# Minibinder design against 2-amino-4-hydroxy-6-hydroxymethyldihydropteridine pyrophosphokinase

The surface the binder covers is a patch of strand, loop and helix, rich in histidine and proline, with an exposed tryptophan and neighbouring arginines. It belongs to 2-amino-4-hydroxy-6-hydroxymethyldihydropteridine pyrophosphokinase, a folate biosynthesis enzyme, here from Gammaproteobacteria. All structures and binding effects described here are computed, not measured.

Target sequence: MASPRRCYIGLGANLGDPADRVVQAMGWLDALPGTAGVARSSLYRSPPQGPQDQPDFCNAVCALDTALEPMALLDHLQALEQRAGRTRGEHWGPRTLDLDIISYDQRVVHHARLTLPHPWAHRRAFVLVPWLEIAPDACLPGLGAAREHLSAADRATVRPWSAASPSAGCA

Starting binder: MTYKELSEKWIKKLDELFEKSRKEGTILPDIELYRFLYEMIKDFEKNGYNEKQAKKIHLVLTNKYREYKN

Here is the predicted structure of the unmutated complex.
Amino acid sequence: MASPRRCYIGLGANLGDPADRVVQAMGWLDALPGTAGVARSSLYRSPPQGPQDQPDFCNAVCALDTALEPMALLDHLQALEQRAGRTRGEHWGPRTLDLDIISYDQRVVHHARLTLPHPWAHRRAFVLVPWLEIAPDACLPGLGAAREHLSAADRATVRPWSAASPSAGCA
Amino acid sequence: MTYKELSEKWIKKLDELFEKSRKEGTILPDIELYRFLYEMIKDFEKNGYNEKQAKKIHLVLTNKYREYKN
């Protein structure tokens, strides 16, 4: 029995009901073999990258303790992404759920299918904001504290999911 | 700089690191490759290339490192 390792998973969706999708996916992650959910961030809204005419993304981060090795974890995440696409049916675009391994303990991995820590996490406020909510001391090996990569300007691009709701009058 | 010029720049930088480590009888550690790739990604972004484009060269350099260690 391998000892569980702390990992952080980034979640994103922008099709259908993305908040429900993200919450559903957190439940799927908690149910992975040899895995226990430890913490979930709040849900956040961020603008789409590139074309403006896409819906906003719902983003979150969760913490897991898992006995799955990094490549096995990746295989499970990819299977969950496929499951989410099949659930959405044929008419929707490319993907209804993105799952990324942000970090896996202190490991640095350079595999053809997986780079750890995630090479883009330091550039993504929609990753850093929810990640730092549940892991204020998060660190990127070789790059220092994760909070040092989040500028005030970038933080402002990411808001609580409910803040941009058409029902904002109800708070 | 064009995509090709940037790619050649970073490939050359990595080859120089490999040569330096060979002369010193050492192996470039995984963490140093991670830091190297981090700086490369920033340079591509500053030159206007998107994540998909940067992923292509990232894979090329990761494969070069795996062959170097071989």
């Amino acid at each position: 029995m391998a000892s569980p390792r702390r990992c952080y998973i980034g979640l994103g969706a922008n099709l259908g009901d993305p908040a429900d999708r993200v919450v559903q996916a957190m439940g799927w992650l908690d149910a992975l073999p040899g895995t226990a959910g430890v913490a979930r961030s709040s849900l956040y809204r961020s603008p789409p990258q590139g074309p403006q005419d896409q819906p906003d993304f719902c983003n979150a981060v969760c913490a897991l303790d898992t006995a799955l090795e990094p490549m096995a974890l990746l295989d499970h995440l990819q299977a969950l992404e496929q499951r989410a696409g099949r659930t959405r049916g044929e008419h929707w675009g490319p993907r209804t759920l993105d799952l990324d391994i942000i970090s896996y303990d202190q490991r640095v991995v350079h595999h053809a299918r997986l780079t750890l820590p995630h090479p883009w996490a330091h550039r993504r406020a929609f990753v850093l904001v929810p990640w730092l909510e549940i892991a204020p001391d998060a660190c990127l090996p070789g790059l220092g504290a994760a909070r040092e990569h989040l500028s005030a300007a970038d933080r402002a691009t990411v808001r609580p999911w409910s803040a941009a709701s058409p029902s904002a009058g109800c708070a | 700089m064009t995509y090709k010029e940037l790619s050649e720049k970073w490939i050359k930088k990595l080859d120089e690191l490999f040569e330096k480590s060979r002369k010193e009888g050492t192996i470039l550690p995984d963490i140093e490759l991670y830091r190297f790739l981090y700086e490369m990604i920033k340079d591509f972004e500053k030159n206007g290339y998107n994540e998909k484009q940067a992923k292509k060269i990232h894979l090329v350099l990761t494969n070069k490192y795996r062959e170097y260690k071989n």

The binder has 70 residues, so higher numbers always belong to the target, and lower ones to the binder unless stated otherwise. Each variant is built on the best design so far, called the reference, and compared with it. The first reference is the starting binder, which the model cannot place on the target with confidence.

## 1. Positions 21 and 41

The first variant changes serine 21 to alanine and isoleucine 41 to leucine. It comes out far ahead in the prediction and becomes the reference.

The binder now has a defined pose, with Leu41 on its second helix resting against the target's Pro119 and Trp120. Ala21, on the first helix, makes no lasting contact with the target. Alanine favors helices more than serine does and may steady the fold, but this pair does not separate the two effects.

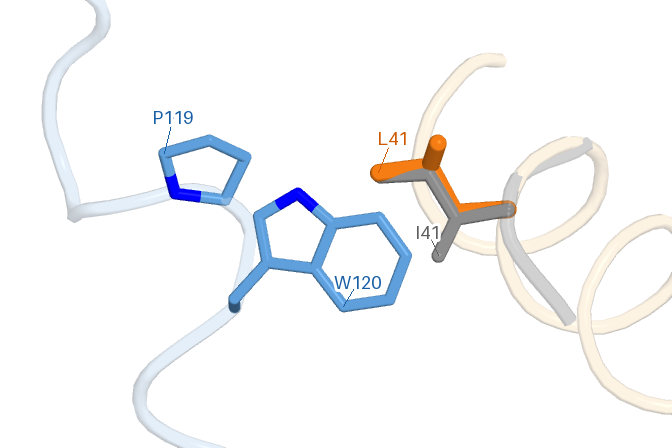
Isoleucine 41 to leucine beside Pro119 and Trp120, with the old side chain gray, the new one orange and the target's residues blue. The close-ups each come from a single predicted structure, whose polar contacts are dashed; only those that persist from model to model count as bonds in the text.

## 2. Positions 34 and 51

With tyrosine 34 to threonine and glutamate 51 to arginine, the binder is less likely to bind, by the model. The reference stands.

Thr34, on the second helix, still meets Pro117 and Leu143 and trades packing against His110 for a hydrogen bond. Arg51, on the third helix, lies against Trp120 as the glutamate does. His58 gains contact with Trp120, but Ala54 leaves it, and Asp30 loses its packing with Val108 and His110. Either the smaller side chain at 34 or a positive charge near the target's arginines could be the cost.

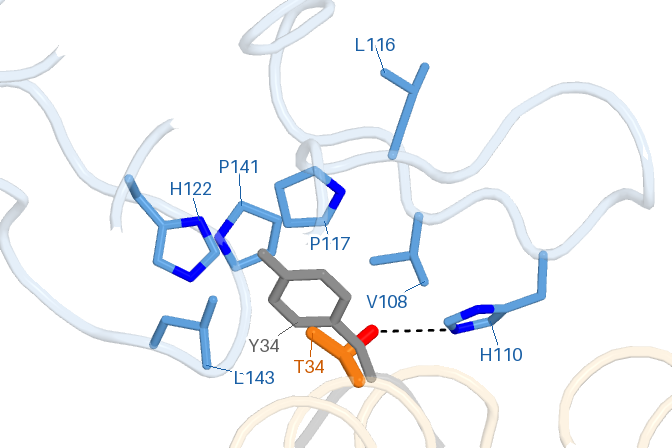
Tyrosine 34 to threonine among the target's His110, Pro117 and Leu143.

## 3. Positions 35 and 42

Changing arginine 35 to serine and lysine 42 to alanine puts the variant far behind in the prediction, and neither substitution is kept.

In the reference, these second-helix residues reach Gly142 and Arg123, respectively. The variant has no reliable pose. Shortening both long side chains plausibly removes support from that helix, though their separate shares are unknown.

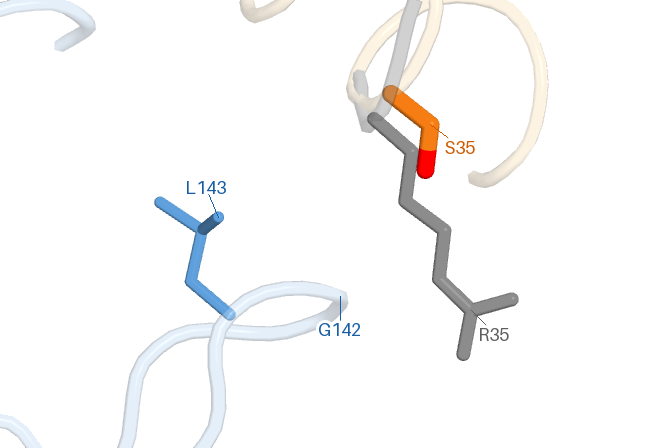
Arginine 35 to serine next to the target's Gly142 and Leu143.

## 4. Position 66

Arginine 66 to leucine makes binding much more likely, by the model, and this variant takes over as the reference.

Near the end of the third helix, the arginine only grazes His110 and Ala112, whereas leucine settles against His110 and His111. A compact nonpolar side chain probably suits the faces of these rings better than a long charged one. Elsewhere, Tyr34 reaches Thr115, Lys55 replaces Ala54 against Trp120, and the salt bridge to Arg124 passes from Glu45 to Glu51.

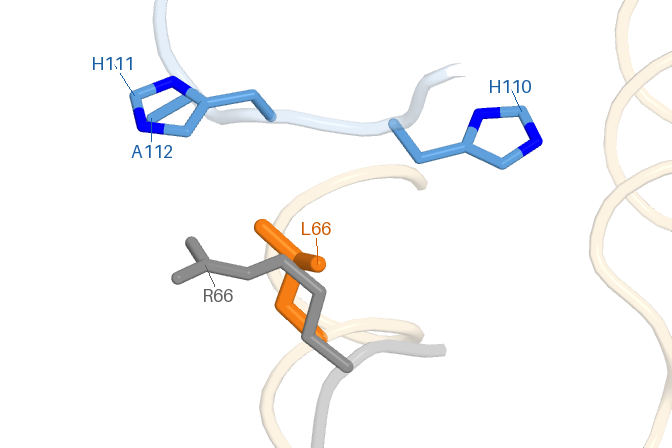
Arginine 66 to leucine beside the target's His110, His111 and Ala112.

## 5. Positions 35 and 51

This variant combines arginine 35 to lysine with glutamate 51 to aspartate. It draws level in the prediction, so the reference is unchanged.

Lys35 still touches Gly142 but lacks the arginine's hydrogen bond to its backbone. Asp51 gives up Trp92, keeps Trp120 and the Arg124 salt bridge, and adds a hydrogen bond to Trp120 and a salt bridge to Arg123. Both substitutions conserve charge, and each may be harmless, or the losses and gains may cancel.

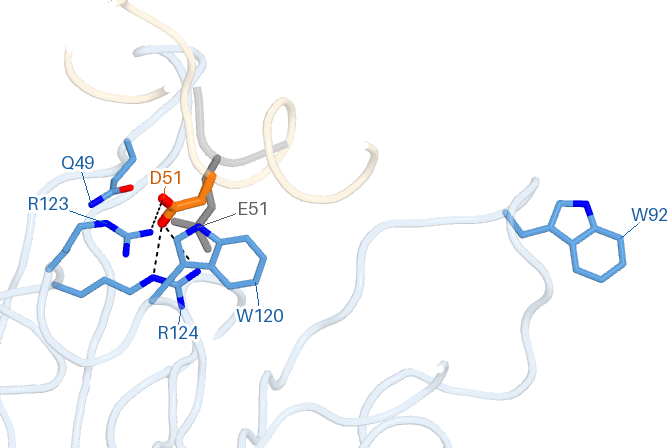
Glutamate 51 to aspartate among the target's Trp92, Trp120, Arg123 and Arg124.

## 6. Positions 51 and 52

Glutamate 51 to glycine, together with lysine 52 to glutamate, comes out far behind in the prediction and is set aside.

Glycine cannot reproduce the packing against Trp92 and Trp120 or the salt bridge to Arg124, and only skims the latter two residues. Glu52 loses the lysine's contact with His91. The start of the third helix thus loses much of its hold, and glycine may also loosen the helix itself.

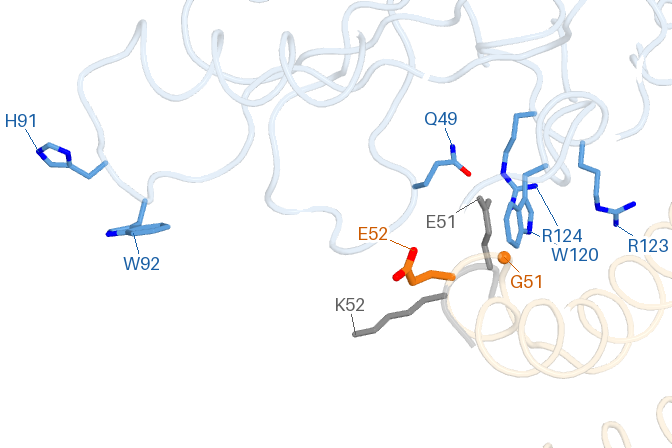
Glutamate 51 to glycine and lysine 52 to glutamate near the target's His91, Trp92, Trp120 and Arg124.

## 7. Positions 33 and 41

Leucine 33 to methionine and leucine 41 to isoleucine yield a variant that is more likely to bind, by the model. It becomes the reference.

Met33, on the second helix, lies against His110 as the leucine does, and Ile41 keeps Pro119 and Trp120. Thr62 leaves His110, and Lys55 moves close to the like-charged Arg124. These contacts do not explain the gain. Position 41 is now back to its starting residue, so leucine there is not required for a defined pose.

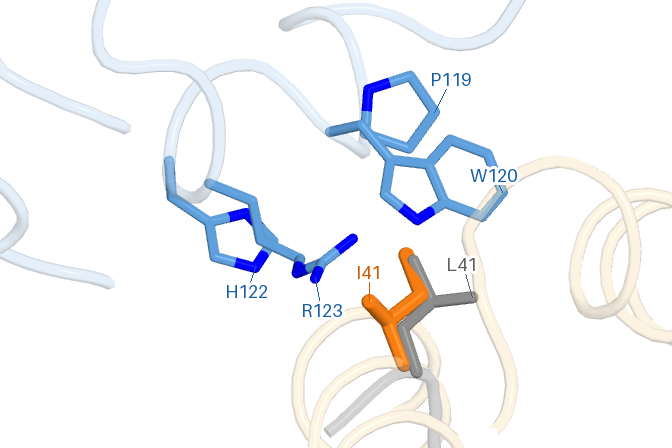
Leucine 41 to isoleucine beside the target's Pro119, Trp120, His122 and Arg123.

## 8. Positions 30 and 31

The substitutions are aspartate 30 to tyrosine and isoleucine 31 to valine. By the model, the variant is far less likely to bind, and it is discarded.

Early in the reference's second helix, Asp30 nestles against Val108 and His110 and forms a backbone hydrogen bond with His110, while Ile31 covers Pro141 and Gly142. The variant cannot be placed with confidence. Tyrosine may be too bulky for this close approach, or valine too short to cover the loop.

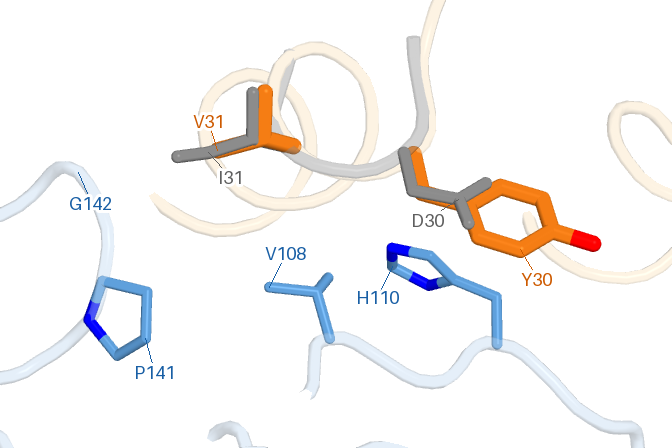
Aspartate 30 to tyrosine and isoleucine 31 to valine near the target's Val108, His110, Pro141 and Gly142.

## 9. Position 66

Leucine 66 to glutamine falls behind in the prediction, so leucine stays.

Glutamine still meets His110 and His111, Thr62 joins it against both, and Tyr34 picks up His110. The added contacts bring no benefit. As with arginine, the likely drawback is a polar group where the histidine rings favor a nonpolar partner.

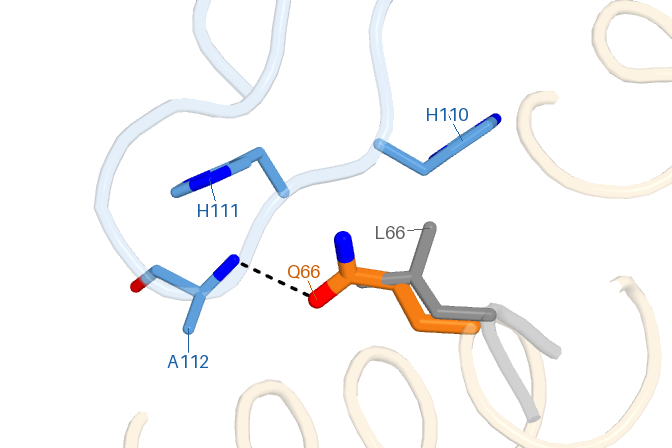
Leucine 66 to glutamine beside the target's His110, His111 and Ala112.

## 10. Positions 51 and 66

Pairing glutamate 51 to arginine with leucine 66 to proline leaves the binder much less likely to bind, by the model. The reference is retained.

No dependable pose remains. Arginine removes the acid that pairs with Arg124, and proline, which lacks a backbone NH, may distort the helix facing His110 and His111. Variant 2 holds a pose with Arg51, which casts suspicion on the proline, although the backgrounds differ.

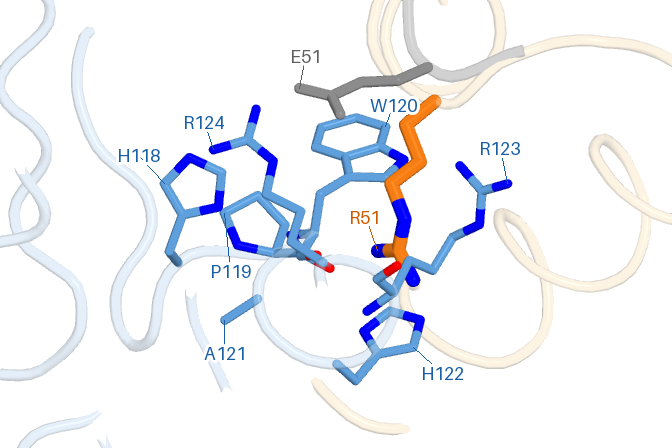
Glutamate 51 to arginine, with the variant laid onto the reference's pose near the target's Trp120, Arg123 and Arg124.

## 11. Position 55

For lysine 55 to glutamine, the prediction is essentially a tie, and lysine remains.

Glutamine preserves the third helix's contact with Trp120 and removes the positive charge near Arg124, while Glu51 gains a hydrogen bond to the target's Gln49. The repulsion apparently costs little, perhaps because flexible charged groups are screened by water.

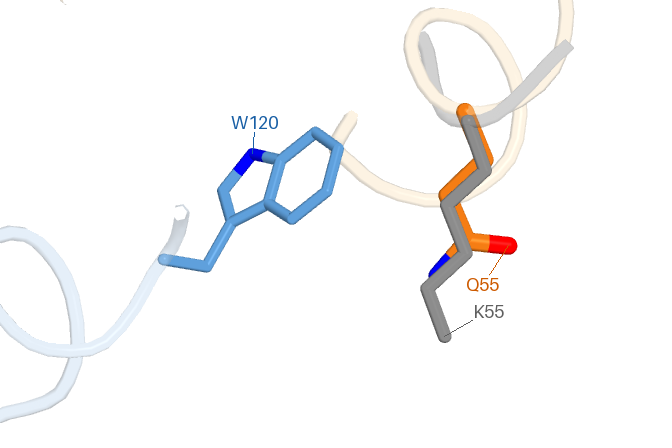
Lysine 55 to glutamine against the target's Trp120.

## 12. Position 33

Methionine 33 to glutamate lands far behind in the prediction and is not carried forward.

The glutamate still touches His110, and Tyr34 gains contact with it too, so lost contacts are not the explanation. Leucine and methionine are both nonpolar, which suggests a penalty for partly burying a charge here, against either the target or the binder's own core.

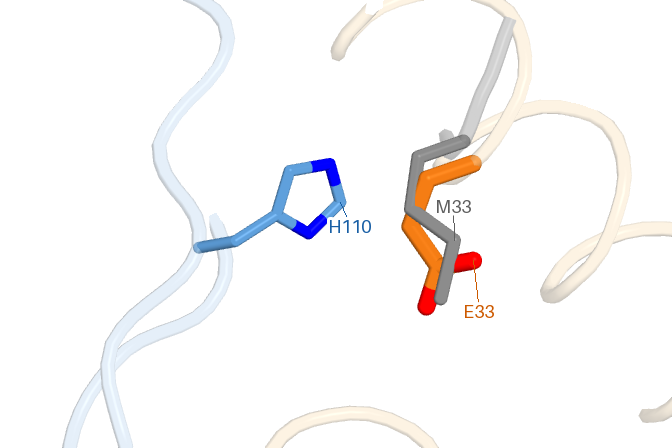
Methionine 33 to glutamate against the target's His110.

## 13. Positions 34 and 51

By the model, tyrosine 34 to lysine plus glutamate 51 to threonine makes binding far less likely. Neither is adopted.

In the reference, Tyr34 sits among Val108, Thr115, Leu116, Pro117 and Leu143, and Glu51 engages Trp120 and Arg124. The variant has no settled pose. Lysine brings charge to a mostly nonpolar patch and threonine cannot form the salt bridge, so either could be responsible.

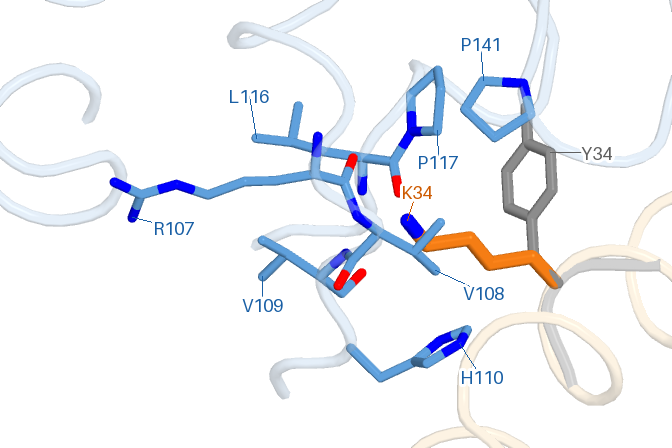
Tyrosine 34 to lysine, with the variant laid onto the reference's pose near the target's Val108, Leu116 and Pro117.

## 14. Positions 34 and 58

This variant carries tyrosine 34 to phenylalanine and histidine 58 to phenylalanine. It comes out behind in the prediction, leaving the reference in place.

Phe34 retains Pro117 and Leu143 but loses Val108, Thr115 and Leu116. Phe58, on the third helix, matches the histidine's contacts with Thr115, Pro119 and Trp120. Leu59 slips off Ala112, and Lys55 moves away from Arg124. The losses hint that the tyrosine hydroxyl helps seat its ring, though an effect of Phe58 cannot be excluded.

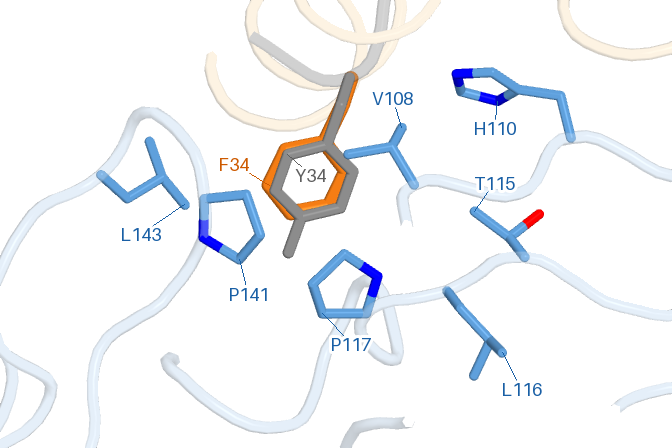
Tyrosine 34 to phenylalanine among the target's Val108, Thr115, Leu116, Pro117 and Leu143.

## 15. Positions 37 and 66

Leucine 37 to asparagine and leucine 66 to asparagine together lower the modelled likelihood of binding, and both leucines stay.

Position 37, on the second helix, only brushes His110 with either side chain. Asn66 exchanges packing against His110 and His111 for a hydrogen bond to the His110 backbone. Tyr34 bonds to the His118 backbone but leaves Thr115, and Glu45 loses packing with Arg123. The result fits a nonpolar preference at 66, although Asn37 could also weaken the binder's core.

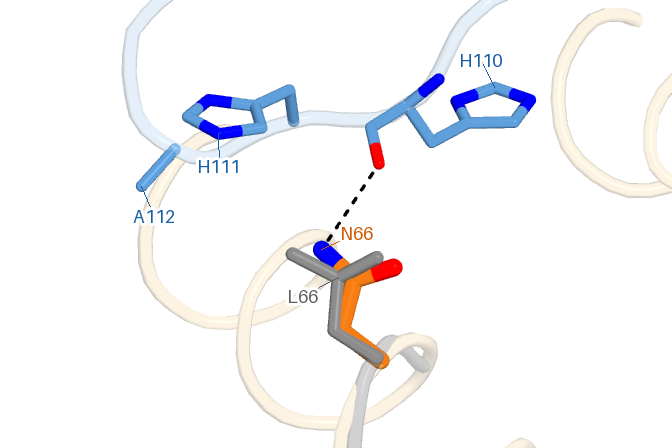
Leucine 66 to asparagine beside the target's His110, His111 and Ala112.

## 16. Positions 38 and 51

Tyrosine 38 to glutamate, combined with glutamate 51 to aspartate, is about as likely to bind as the reference, by the model, and does not replace it.

Tyr38, on the second helix, contacts His122, Leu143 and His149. Glutamate keeps Leu143 and loses His149, but forms a hydrogen bond to His122 and a salt bridge to Arg123. Asp51 keeps the Arg124 salt bridge and again bonds to Trp120. Ile41 shifts from Pro119 to Arg123. Polar pairing seems able to compensate for the lost ring.

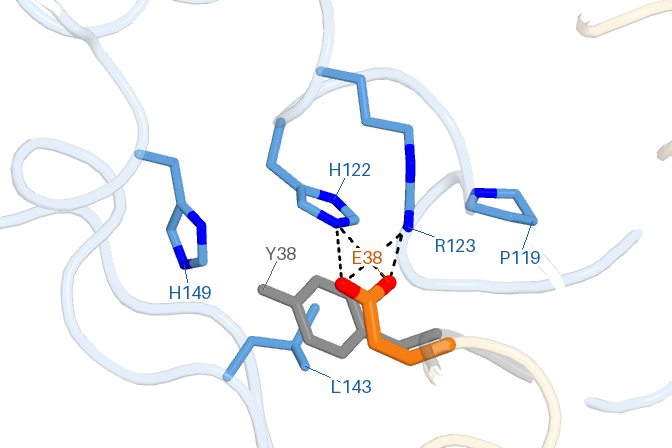
Tyrosine 38 to glutamate among the target's His122, Arg123, Leu143 and His149.

## 17. Position 34

With tyrosine 34 to aspartate, the binder drops far behind in the prediction, so tyrosine is kept.

This substitution alone erases the well-defined pose. A short charged side chain probably cannot fill the space among Val108, Leu116, Pro117 and Leu143, and would be costly to bury there. This agrees with the loss of pose in the Lys34 variant, while the uncharged Thr34 and Phe34 variants keep theirs.

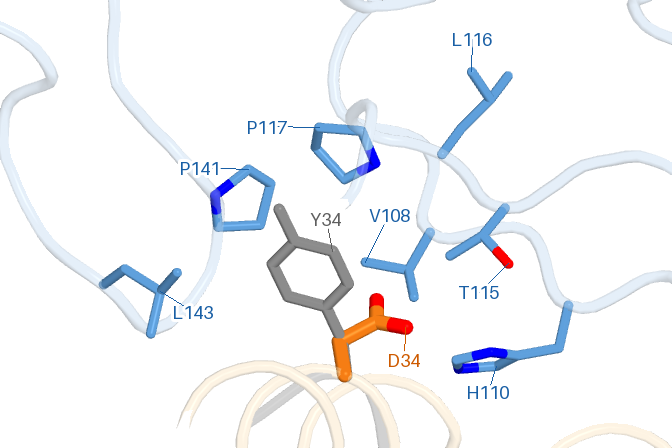
Tyrosine 34 to aspartate, with the variant laid onto the reference's pose near the target's Val108, Leu116, Pro117 and Leu143.

## 18. Position 45

Glutamate 45 to tyrosine leaves the predicted likelihood of binding about where it is, and the reference holds.

Late in the second helix, the glutamate lies along Arg123 and forms a salt bridge with it. Tyrosine gives up that bridge but stays against Arg123, adding packing and a hydrogen bond with Trp120. The two arrangements appear roughly equivalent.

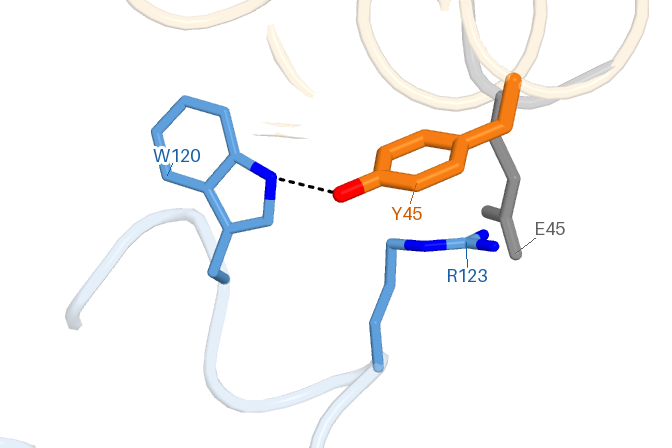
Glutamate 45 to tyrosine beside the target's Trp120 and Arg123.

## What the target wants from a binder

The best design is variant 7, which carries serine 21 to alanine, leucine 33 to methionine and arginine 66 to leucine. It is far ahead of the start in the prediction, with a confidently modelled interface.

Final binder: MTYKELSEKWIKKLDELFEKARKEGTILPDIEMYRFLYEMIKDFEKNGYNEKQAKKIHLVLTNKYLEYKN

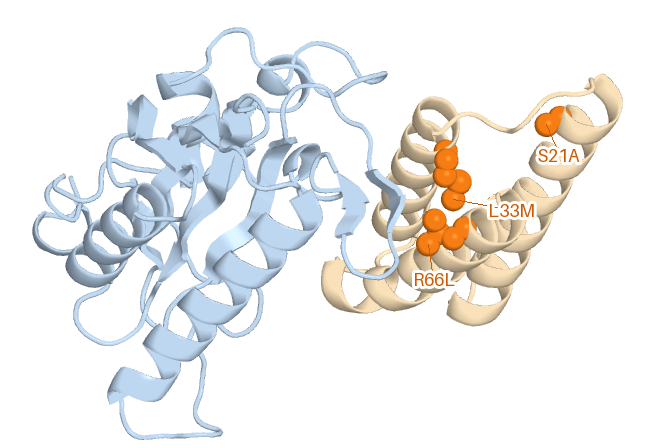
The final complex, with the target pale blue, the binder pale orange and the side chains that differ from the start as orange spheres.

The binder's second and third helices carry the interface. The predictions favor tyrosine at 34, in the patch formed by Val108, Thr115, Leu116, Pro117 and Leu143, and nonpolar side chains around His110: methionine at 33 and leucine at 66. Ile41 and His58 cover Pro119 and Trp120. Asp30, Ile31, Arg35 and Lys42 look worth preserving, though they are tested only in pairs and lysine seems acceptable at 35.

Toward Arg123 and Arg124, the predictions favor an acid at 51, either glutamate or aspartate. They allow more freedom nearby, accepting glutamate at 38 (tested with Asp51), tyrosine at 45 and glutamine at 55. They disfavor charge at 34, glutamate at 33 and polar residues at 66, and every variant that removes the acid at 51 falls behind, always alongside another substitution. Extra hydrogen bonds or salt bridges do not by themselves improve predicted binding.